Designing an antibody against a PIN domain

Our target is a PIN domain-containing protein from Hyphomicrobiales, and the sequence may represent just one domain of it. The site is a largely helical surface with adjoining loops, where hydrophobic side chains lie among charged ones.

Target sequence: MSADCFIDANVLLYARQIESTPKVERAIAWLRLLAKTQRGCINLQVLNEMTHVLLRKRKDMSASEVFEAIDQLRPLGTTPISEGTAMLARQLRLITAYSWWDCLLLASAIELKCRYFLSEDMHDGHAIEGLTIINPFLHTADKILA

Starting antibody Fv: VH: EVQLVQSGAEVKKPGASVKVSCKASGYTFTAYFIYWVRQAPGQGLEWIGEIYPANDHKNFNEKFKSRATLTVDTSTSTAYLELSSLRSEDTAVYYCARYELDIYWGQGTLVTVSS VL: DIQMTQSPSSLSASVGDRVTITCKASQNVLMFVAWFQQKPGKAPKGLIRSASRLESGVPSRFSGSGSGTDFTLTISSLQPEDFATYYCQQNISTVDTFGQGTKVEIK

This is the structural model for those sequences.
Amino acid sequence: MSADCFIDANVLLYARQIESTPKVERAIAWLRLLAKTQRGCINLQVLNEMTHVLLRKRKDMSASEVFEAIDQLRPLGTTPISEGTAMLARQLRLITAYSWWDCLLLASAIELKCRYFLSEDMHDGHAIEGLTIINPFLHTADKILA
Amino acid sequence: EVQLVQSGAEVKKPGASVKVSCKASGYTFTAYFIYWVRQAPGQGLEWIGEIYPANDHKNFNEKFKSRATLTVDTSTSTAYLELSSLRSEDTAVYYCARYELDIYWGQGTLVTVSS
Amino acid sequence: DIQMTQSPSSLSASVGDRVTITCKASQNVLMFVAWFQQKPGKAPKGLIRSASRLESGVPSRFSGSGSGTDFTLTISSLQPEDFATYYCQQNISTVDTFGQGTKVEIK
Repeated sequence: MSADCFIDANVLLYARQIESTPKVERAIAWLRLLAKTQRGCINLQVLNEMTHVLLRKRKDMSASEVFEAIDQLRPLGTTPISEGTAMLARQLRLITAYSWWDCLLLASAIELKCRYFLSEDMHDGHAIEGLTIINPFLHTADKILA
Repeated sequence: EVQLVQSGAEVKKPGASVKVSCKASGYTFTAYFIYWVRQAPGQGLEWIGEIYPANDHKNFNEKFKSRATLTVDTSTSTAYLELSSLRSEDTAVYYCARYELDIYWGQGTLVTVSS
Repeated sequence: DIQMTQSPSSLSASVGDRVTITCKASQNVLMFVAWFQQKPGKAPKGLIRSASRLESGVPSRFSGSGSGTDFTLTISSLQPEDFATYYCQQNISTVDTFGQGTKVEIK
């Protein structure tokens, strides 16, 4: 009910990077706040994208360790992409310039009744069907607390 | 440099109230939670509650919820803990802390409750 | 409430020893565990945030690991100044909780 901020896989991947950079620290701070306020959500596509990236990039992690890490994120949400989600994504693709995969995430966030979508790669401030895109590296969490 | 400077020691009688201040400097006060934690003599750390200064959002340990009041004054970058209906078991050092990036603790405020 | 259980409650070790302290959460807390060091008569000092990230100025002999429910603080080569009590804390739920503490004594 209160989970209204959809989190793009890229933000979660930053939060897991070993290197400590300003973006890593900002992603961690956002994830902690969203978890602490019970406002963060994701879907199965986000989990699958993370799984793919971690298996390819984290040579220090076994597949079993990757799957354990993914399992810890499942409480944020595991909603699959349905045919209805894909149909909404087609409508979004007709009216935006976002990639097909981004349109699927946006459609899922809309169906989950999210008000916010955290993404580095999309247009900050773009409002689509009641969903506002926020770049977490340009804003602090007060964007969603007001 | 981030600093959290607390008010001085207090001696109170059972049934009274105490108000501890925590003045923050060196960072954007409204952008971070302020935690309140206490430690009774010889005991571990006990979380009391937290406040987000930008919008006054608060969470409390249920044990303290009916007696604790958390407030902020953003014009002075100061957070306050008020604990009412004091008992002898409330004797403790009270700390404020900031937690988001680096972690900072205030120096502590000893509150002694004795008849 | 999420309970944080530390083990052991106390230990004695010699200078140069590798010391390991564990902390178990009653529920999944992702990586959101912090470790604190407290010396007698002093305020706690942050050592590690987000399970494994060292605070500024903390010696590299300290490290943290874990995610989900099982977390570990390691001191790779114990020094005399590491005599202290160590606490873990989860900071992801609406109610934060501390472990009960682990007292480290130098032989």

The prefixes H: and L: mark the heavy and light chains, and unprefixed residues belong to the target. Numbering runs sequentially along each chain, without an antibody numbering scheme. Every structure here, and every verdict on binding, comes from computation rather than measurement.

At the outset, both chains meet the helix running from Val24 to Thr37. The light chain also reaches Ala15 and Gln72, and the heavy chain reaches Leu145. Each candidate is built from, and compared with, the parent sequence, meaning the best design so far.

1. We begin with H:Glu100→Gln + L:Leu30→Tyr + L:Thr94→Asp, and computed binding drops sharply. In the parent, H:Glu100 forms a salt bridge with Arg32, L:Leu30 rests against Gln72 and Leu73, and L:Thr94 grazes Lys36 and Gln38. The candidate has no reliable pose. Lost charge or added bulk could be responsible, but we cannot separate the substitutions.

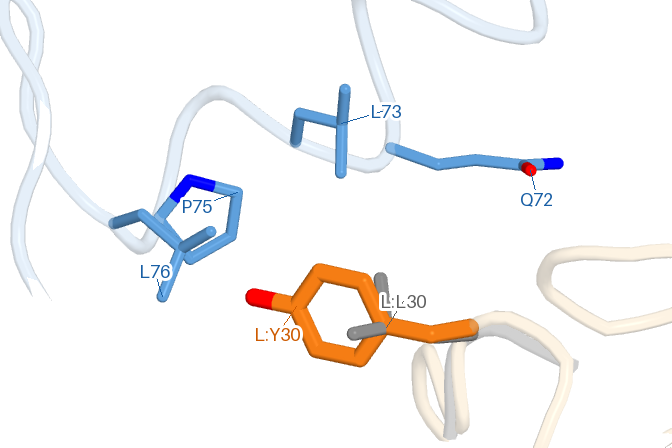
L:Leu30→Tyr beside Gln72, Leu73, Pro75 and Leu76, with the old side chain gray, the new one orange and target residues blue. Each close-up shows one of several predicted models, with close polar atoms joined by dashes; the text counts only contacts that most of the models share.

2. On its own, L:Ile92→Gln is predicted to be severely damaging. This CDR-L3 isoleucine lies against Ala35 while its backbone hydrogen-bonds to that of Lys36; with glutamine, the antibody cannot be placed confidently. Glutamine offers the same backbone groups, so the likely problem is a polar side chain where hydrophobic packing is needed.

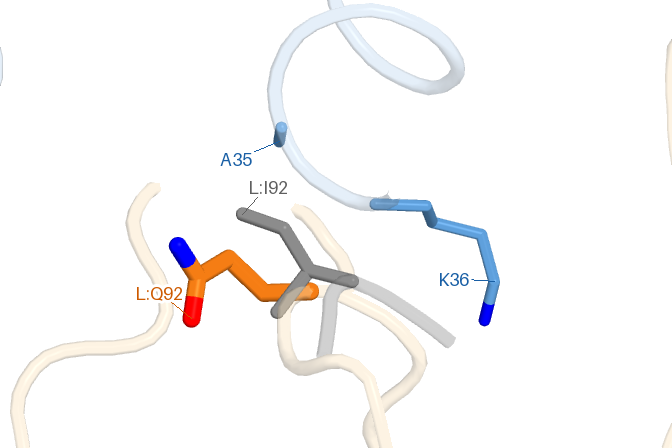
L:Ile92→Gln near Ala35 and Lys36.

3. H:Tyr99→His + H:Leu101→Thr + L:Leu30→Ile ranks far better and becomes the parent sequence. Histidine keeps tyrosine's contact with Arg32, threonine gives up leucine's steady contact with Glu25, and isoleucine retains Gln72 but not Leu73. Elsewhere, H:Phe33 gains packing against Lys36 and Thr37, and L:Thr94 against Gln38. The substituted residues' own contacts do not explain the gain; perhaps the whole antibody seats better.

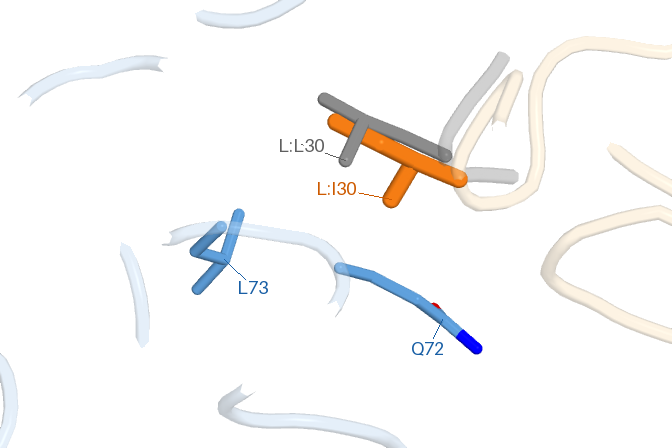
L:Leu30→Ile beside Gln72 and Leu73.

4. With H:Phe33→Met + L:Arg49→Phe + L:Asn91→Leu, computed binding goes down steeply. The parent's H:Phe33 covers Leu33, Lys36 and Thr37, L:Arg49 pairs with Glu25, and L:Asn91 hydrogen-bonds to Arg32. No dependable pose emerges. Removing an aromatic ring and polar partners of this charged helix together may cost too much.

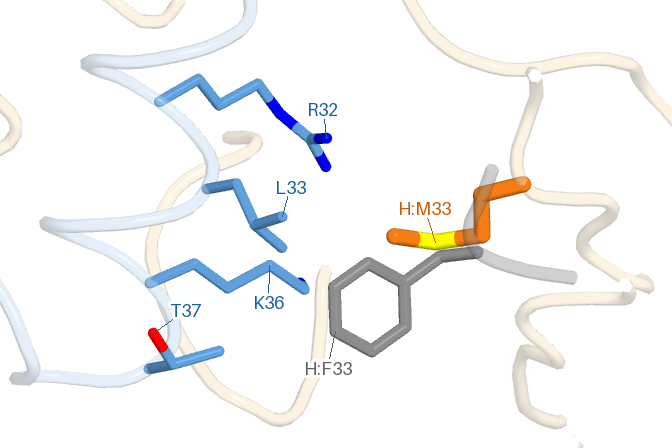
H:Phe33→Met with Arg32, Leu33, Lys36 and Thr37.

5. Next comes H:Ala31→Gln + L:Phe32→Glu, which ranks far worse. H:Ala31 has no stable contact in the parent, whereas L:Phe32 lies across Ile28, Leu31 and Arg32. The new pose is uncertain, but I suspect the glutamate: even with an arginine nearby, a carboxylate is a poor match for hydrophobic side chains.

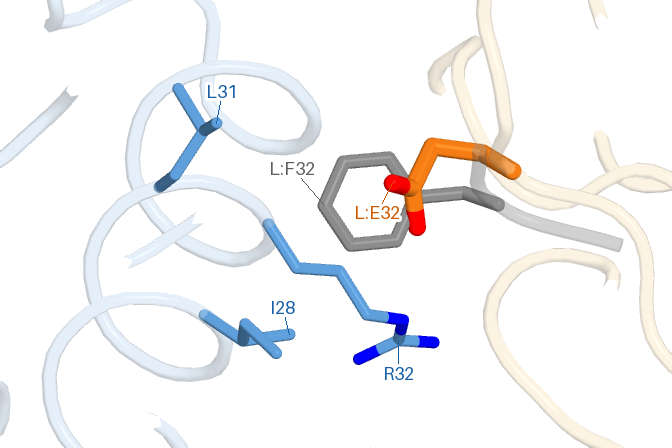
L:Phe32→Glu, overlaid on the parent's pose, near Ile28, Leu31 and Arg32.

6. The single substitution H:Glu100→Val is predicted to be damaging. Glutamate in this CDR-H3 position contacts Ala29 and forms a salt bridge with Arg32, while valine keeps only Ala29. H:His99 picks up a hydrogen bond to Arg32 and L:Arg53 one to Ser20, but packing at Thr37 and Gln38 is lost. The new bonds apparently cannot replace the charge pair.

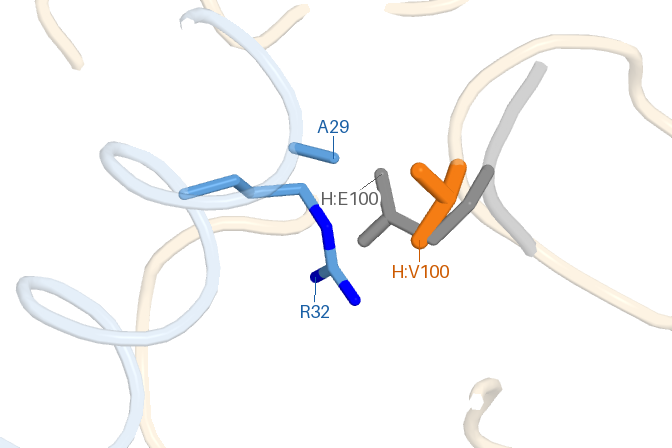
H:Glu100→Val beside Ala29 and Arg32.

7. For H:His99→Lys + L:Asn28→Tyr + L:Phe32→Lys, computed binding falls a long way. The pose is too uncertain to show what replaces H:His99 against Arg32, L:Asn28's hydrogen bond to the Gln72 backbone, or L:Phe32's packing. Both lysines could be repelled by Arg32. Either charge at L:32 has now accompanied a large loss, though never as the only substitution.

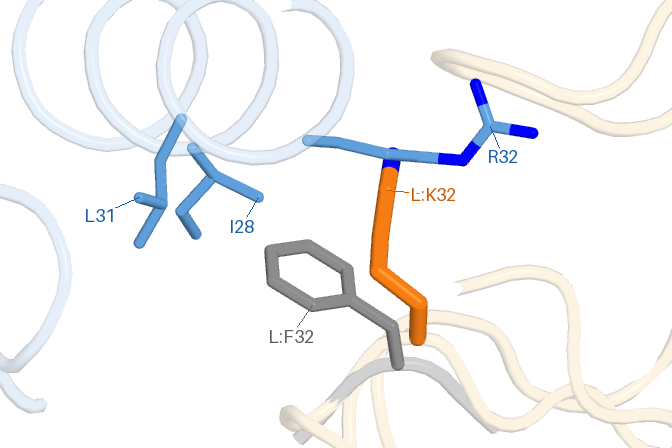
L:Phe32→Lys, overlaid on the parent's pose, near Ile28, Leu31 and Arg32.

8. H:Asn55→Leu is predicted to be advantageous, and we carry it forward. Asparagine in CDR-H2 touches Leu145; leucine contacts both Leu145 and Arg39, plausibly offering a better hydrophobic match. H:Tyr52 lets go of Leu145, while H:Asn59 gains a hydrogen bond to the Lys36 backbone and L:Ile92 gains contact with Arg32.

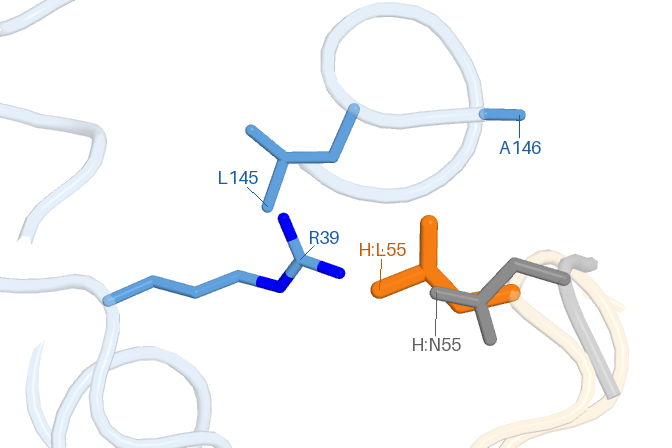
H:Asn55→Leu with Arg39, Leu145 and Ala146.

9. With H:Ala31→Gly + L:Met31→Phe, computed binding goes up, giving us a new parent sequence. Glycine largely surrenders the contact that alanine now makes with Asp142. In CDR-L1, methionine reaches only Ala15, but phenylalanine spans Ala15, Arg16 and Ile28, and L:Arg53 adds hydrogen bonds to Ser20 and the Ala15 backbone. The ring's broader coverage is the likelier cause, although it is not tested alone.

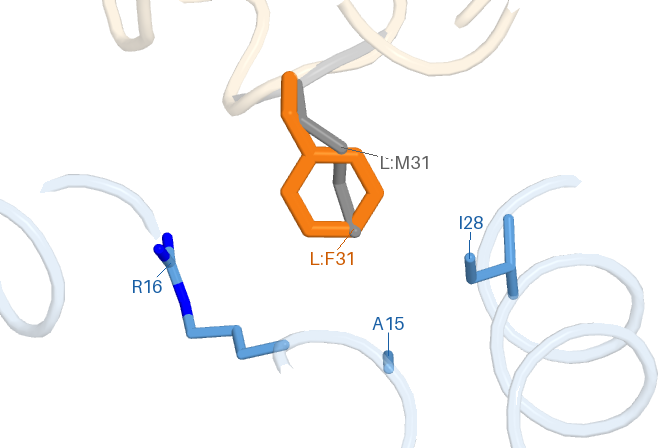
L:Met31→Phe against Ala15, Arg16 and Ile28.

10. The pair L:Asn28→Gly + L:Arg53→Ile ranks worse. Glycine loses asparagine's hydrogen bond to Gln72. Arginine rests on Ile28 and hydrogen-bonds to Ser20 and the backbones of Ala15 and Gln17, whereas isoleucine merely sits against Ser20. L:Ser67 also loses its bond to Gln72. New contacts, including a backbone bond from L:Val29 to Gln72, seem insufficient to repay these polar losses.

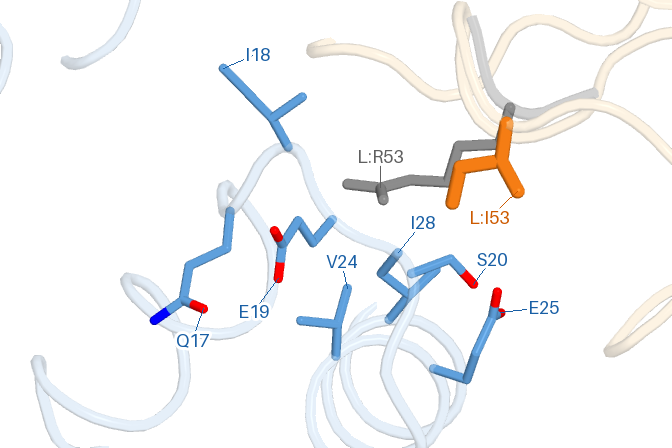
L:Arg53→Ile near Gln17, Ser20, Glu25 and Ile28.

11. H:His99→Tyr + H:Ile103→Tyr is predicted to be tolerated, ranking about level, so the parent stays. The restored H:Tyr99 lies against Arg32, as histidine does, and adds packing and a hydrogen bond at Lys36. H:Tyr103 brushes Arg32, where isoleucine has no steady contact. Extra contacts, then, need not improve the prediction.

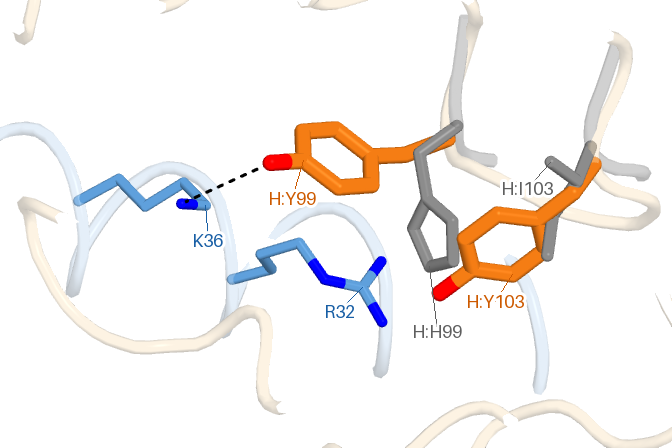
H:His99→Tyr + H:Ile103→Tyr near Arg32 and Lys36.

12. Under H:Ala54→Pro + L:Phe31→Ala + L:Ser50→Glu, computed binding goes down heavily. Proline preserves alanine's contact with Asp142, and glutamate presses against Ile28, which serine only grazes. L:Ala31 loses all of the ring's packing, and hydrogen bonds from H:Thr30 to Asp142 and H:Asn59 to Lys36 disappear. Uncovering a hydrophobic patch while putting a charge beside it is a plausible explanation.

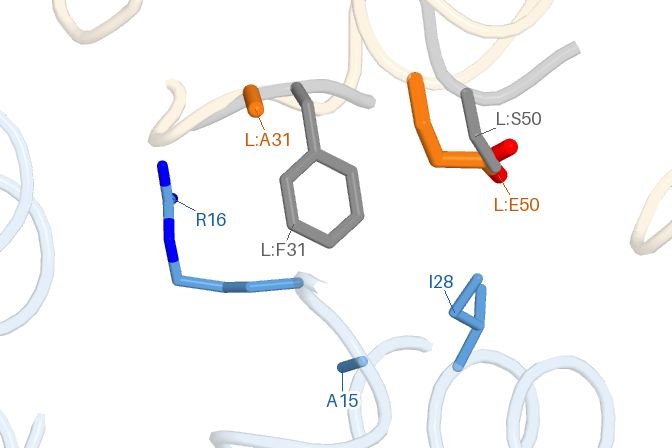
L:Phe31→Ala + L:Ser50→Glu with Ala15, Arg16 and Ile28.

13. H:Glu50→Asp + H:Tyr52→Asn + L:Ile30→Asn ranks far worse. In the parent, H:Glu50 forms a salt bridge with Lys36, H:Tyr52 contacts Leu33 and hydrogen-bonds to the Asp142 backbone, and L:Ile30 lies against Gln72 and Leu73. The candidate finds no convincing pose. Aspartate may be too short, and the asparagines too small or polar, but the blame cannot be apportioned.

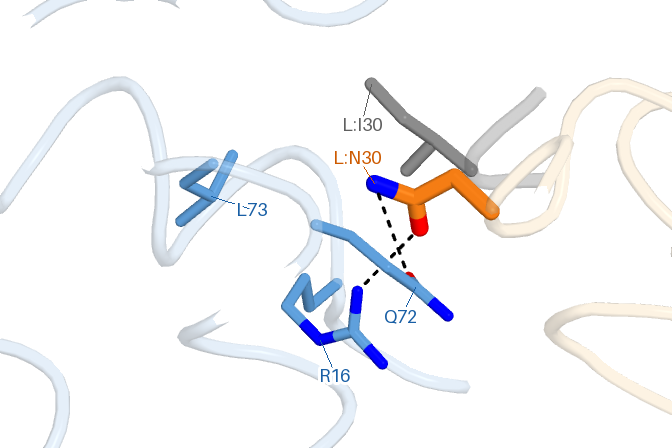
L:Ile30→Asn near Arg16, Gln72 and Leu73.

14. H:Gly31→Arg + L:Arg49→His leaves computed binding essentially unchanged, and the parent is retained. Where glycine only skims Asp142, arginine forms a salt bridge with it and contacts Thr140. Meanwhile, histidine loses L:Arg49's salt bridge to Glu25, and H:Thr30 loses its bond to Asp142. Gains and losses may cancel, or each may matter little.

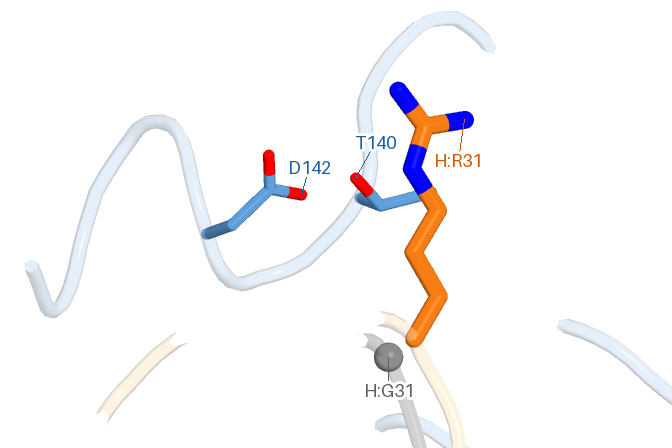
H:Gly31→Arg beside Thr140 and Asp142.

The best design overall is candidate 9, which ranks far better than the start and has a confidently predicted interface. It carries H:Ala31→Gly + H:Asn55→Leu + H:Tyr99→His + H:Leu101→Thr + L:Leu30→Ile + L:Met31→Phe.

Final sequence: VH: EVQLVQSGAEVKKPGASVKVSCKASGYTFTGYFIYWVRQAPGQGLEWIGEIYPALDHKNFNEKFKSRATLTVDTSTSTAYLELSSLRSEDTAVYYCARHETDIYWGQGTLVTVSS VL: DIQMTQSPSSLSASVGDRVTITCKASQNVIFFVAWFQQKPGKAPKGLIRSASRLESGVPSRFSGSGSGTDFTLTISSLQPEDFATYYCQQNISTVDTFGQGTKVEIK

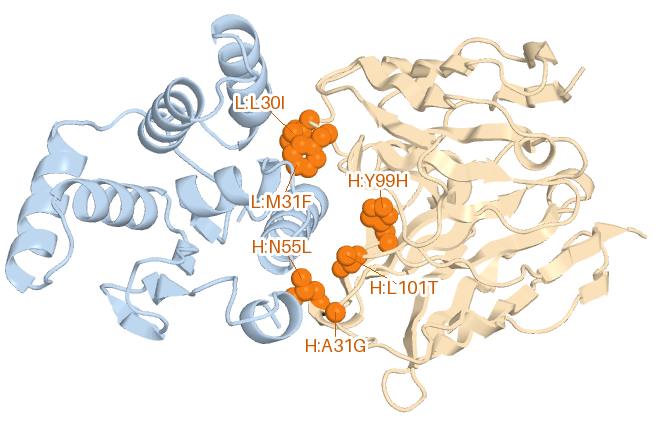
The final complex, with the target pale blue, the antibody pale orange and side chains that differ from the start as orange spheres.

So what does this target want? The predictions favor acidic partners for its basic helix residues: H:Glu100 for Arg32, and H:Glu50 and L:Asp96 for Lys36. They favor aromatic rings at L:31 and L:32 over the patch formed by Ala15, Ile28 and Leu31, and at H:33 and H:52 against Leu33. Aliphatic side chains suit L:92 at Ala35, H:55 at Leu145 and L:30 at Leu73, while L:Asn28 and L:Arg53 supply hydrogen bonds around the edge. H:99 appears to accept histidine or tyrosine.

The firmest evidence, from single substitutions, supports leucine at H:55 and warns against glutamine at L:92 or losing the acid at H:100. More tentatively, the predictions favor avoiding charge at L:32, a small side chain at L:31, and hydrophobic replacements for the residues that hydrogen-bond to the target.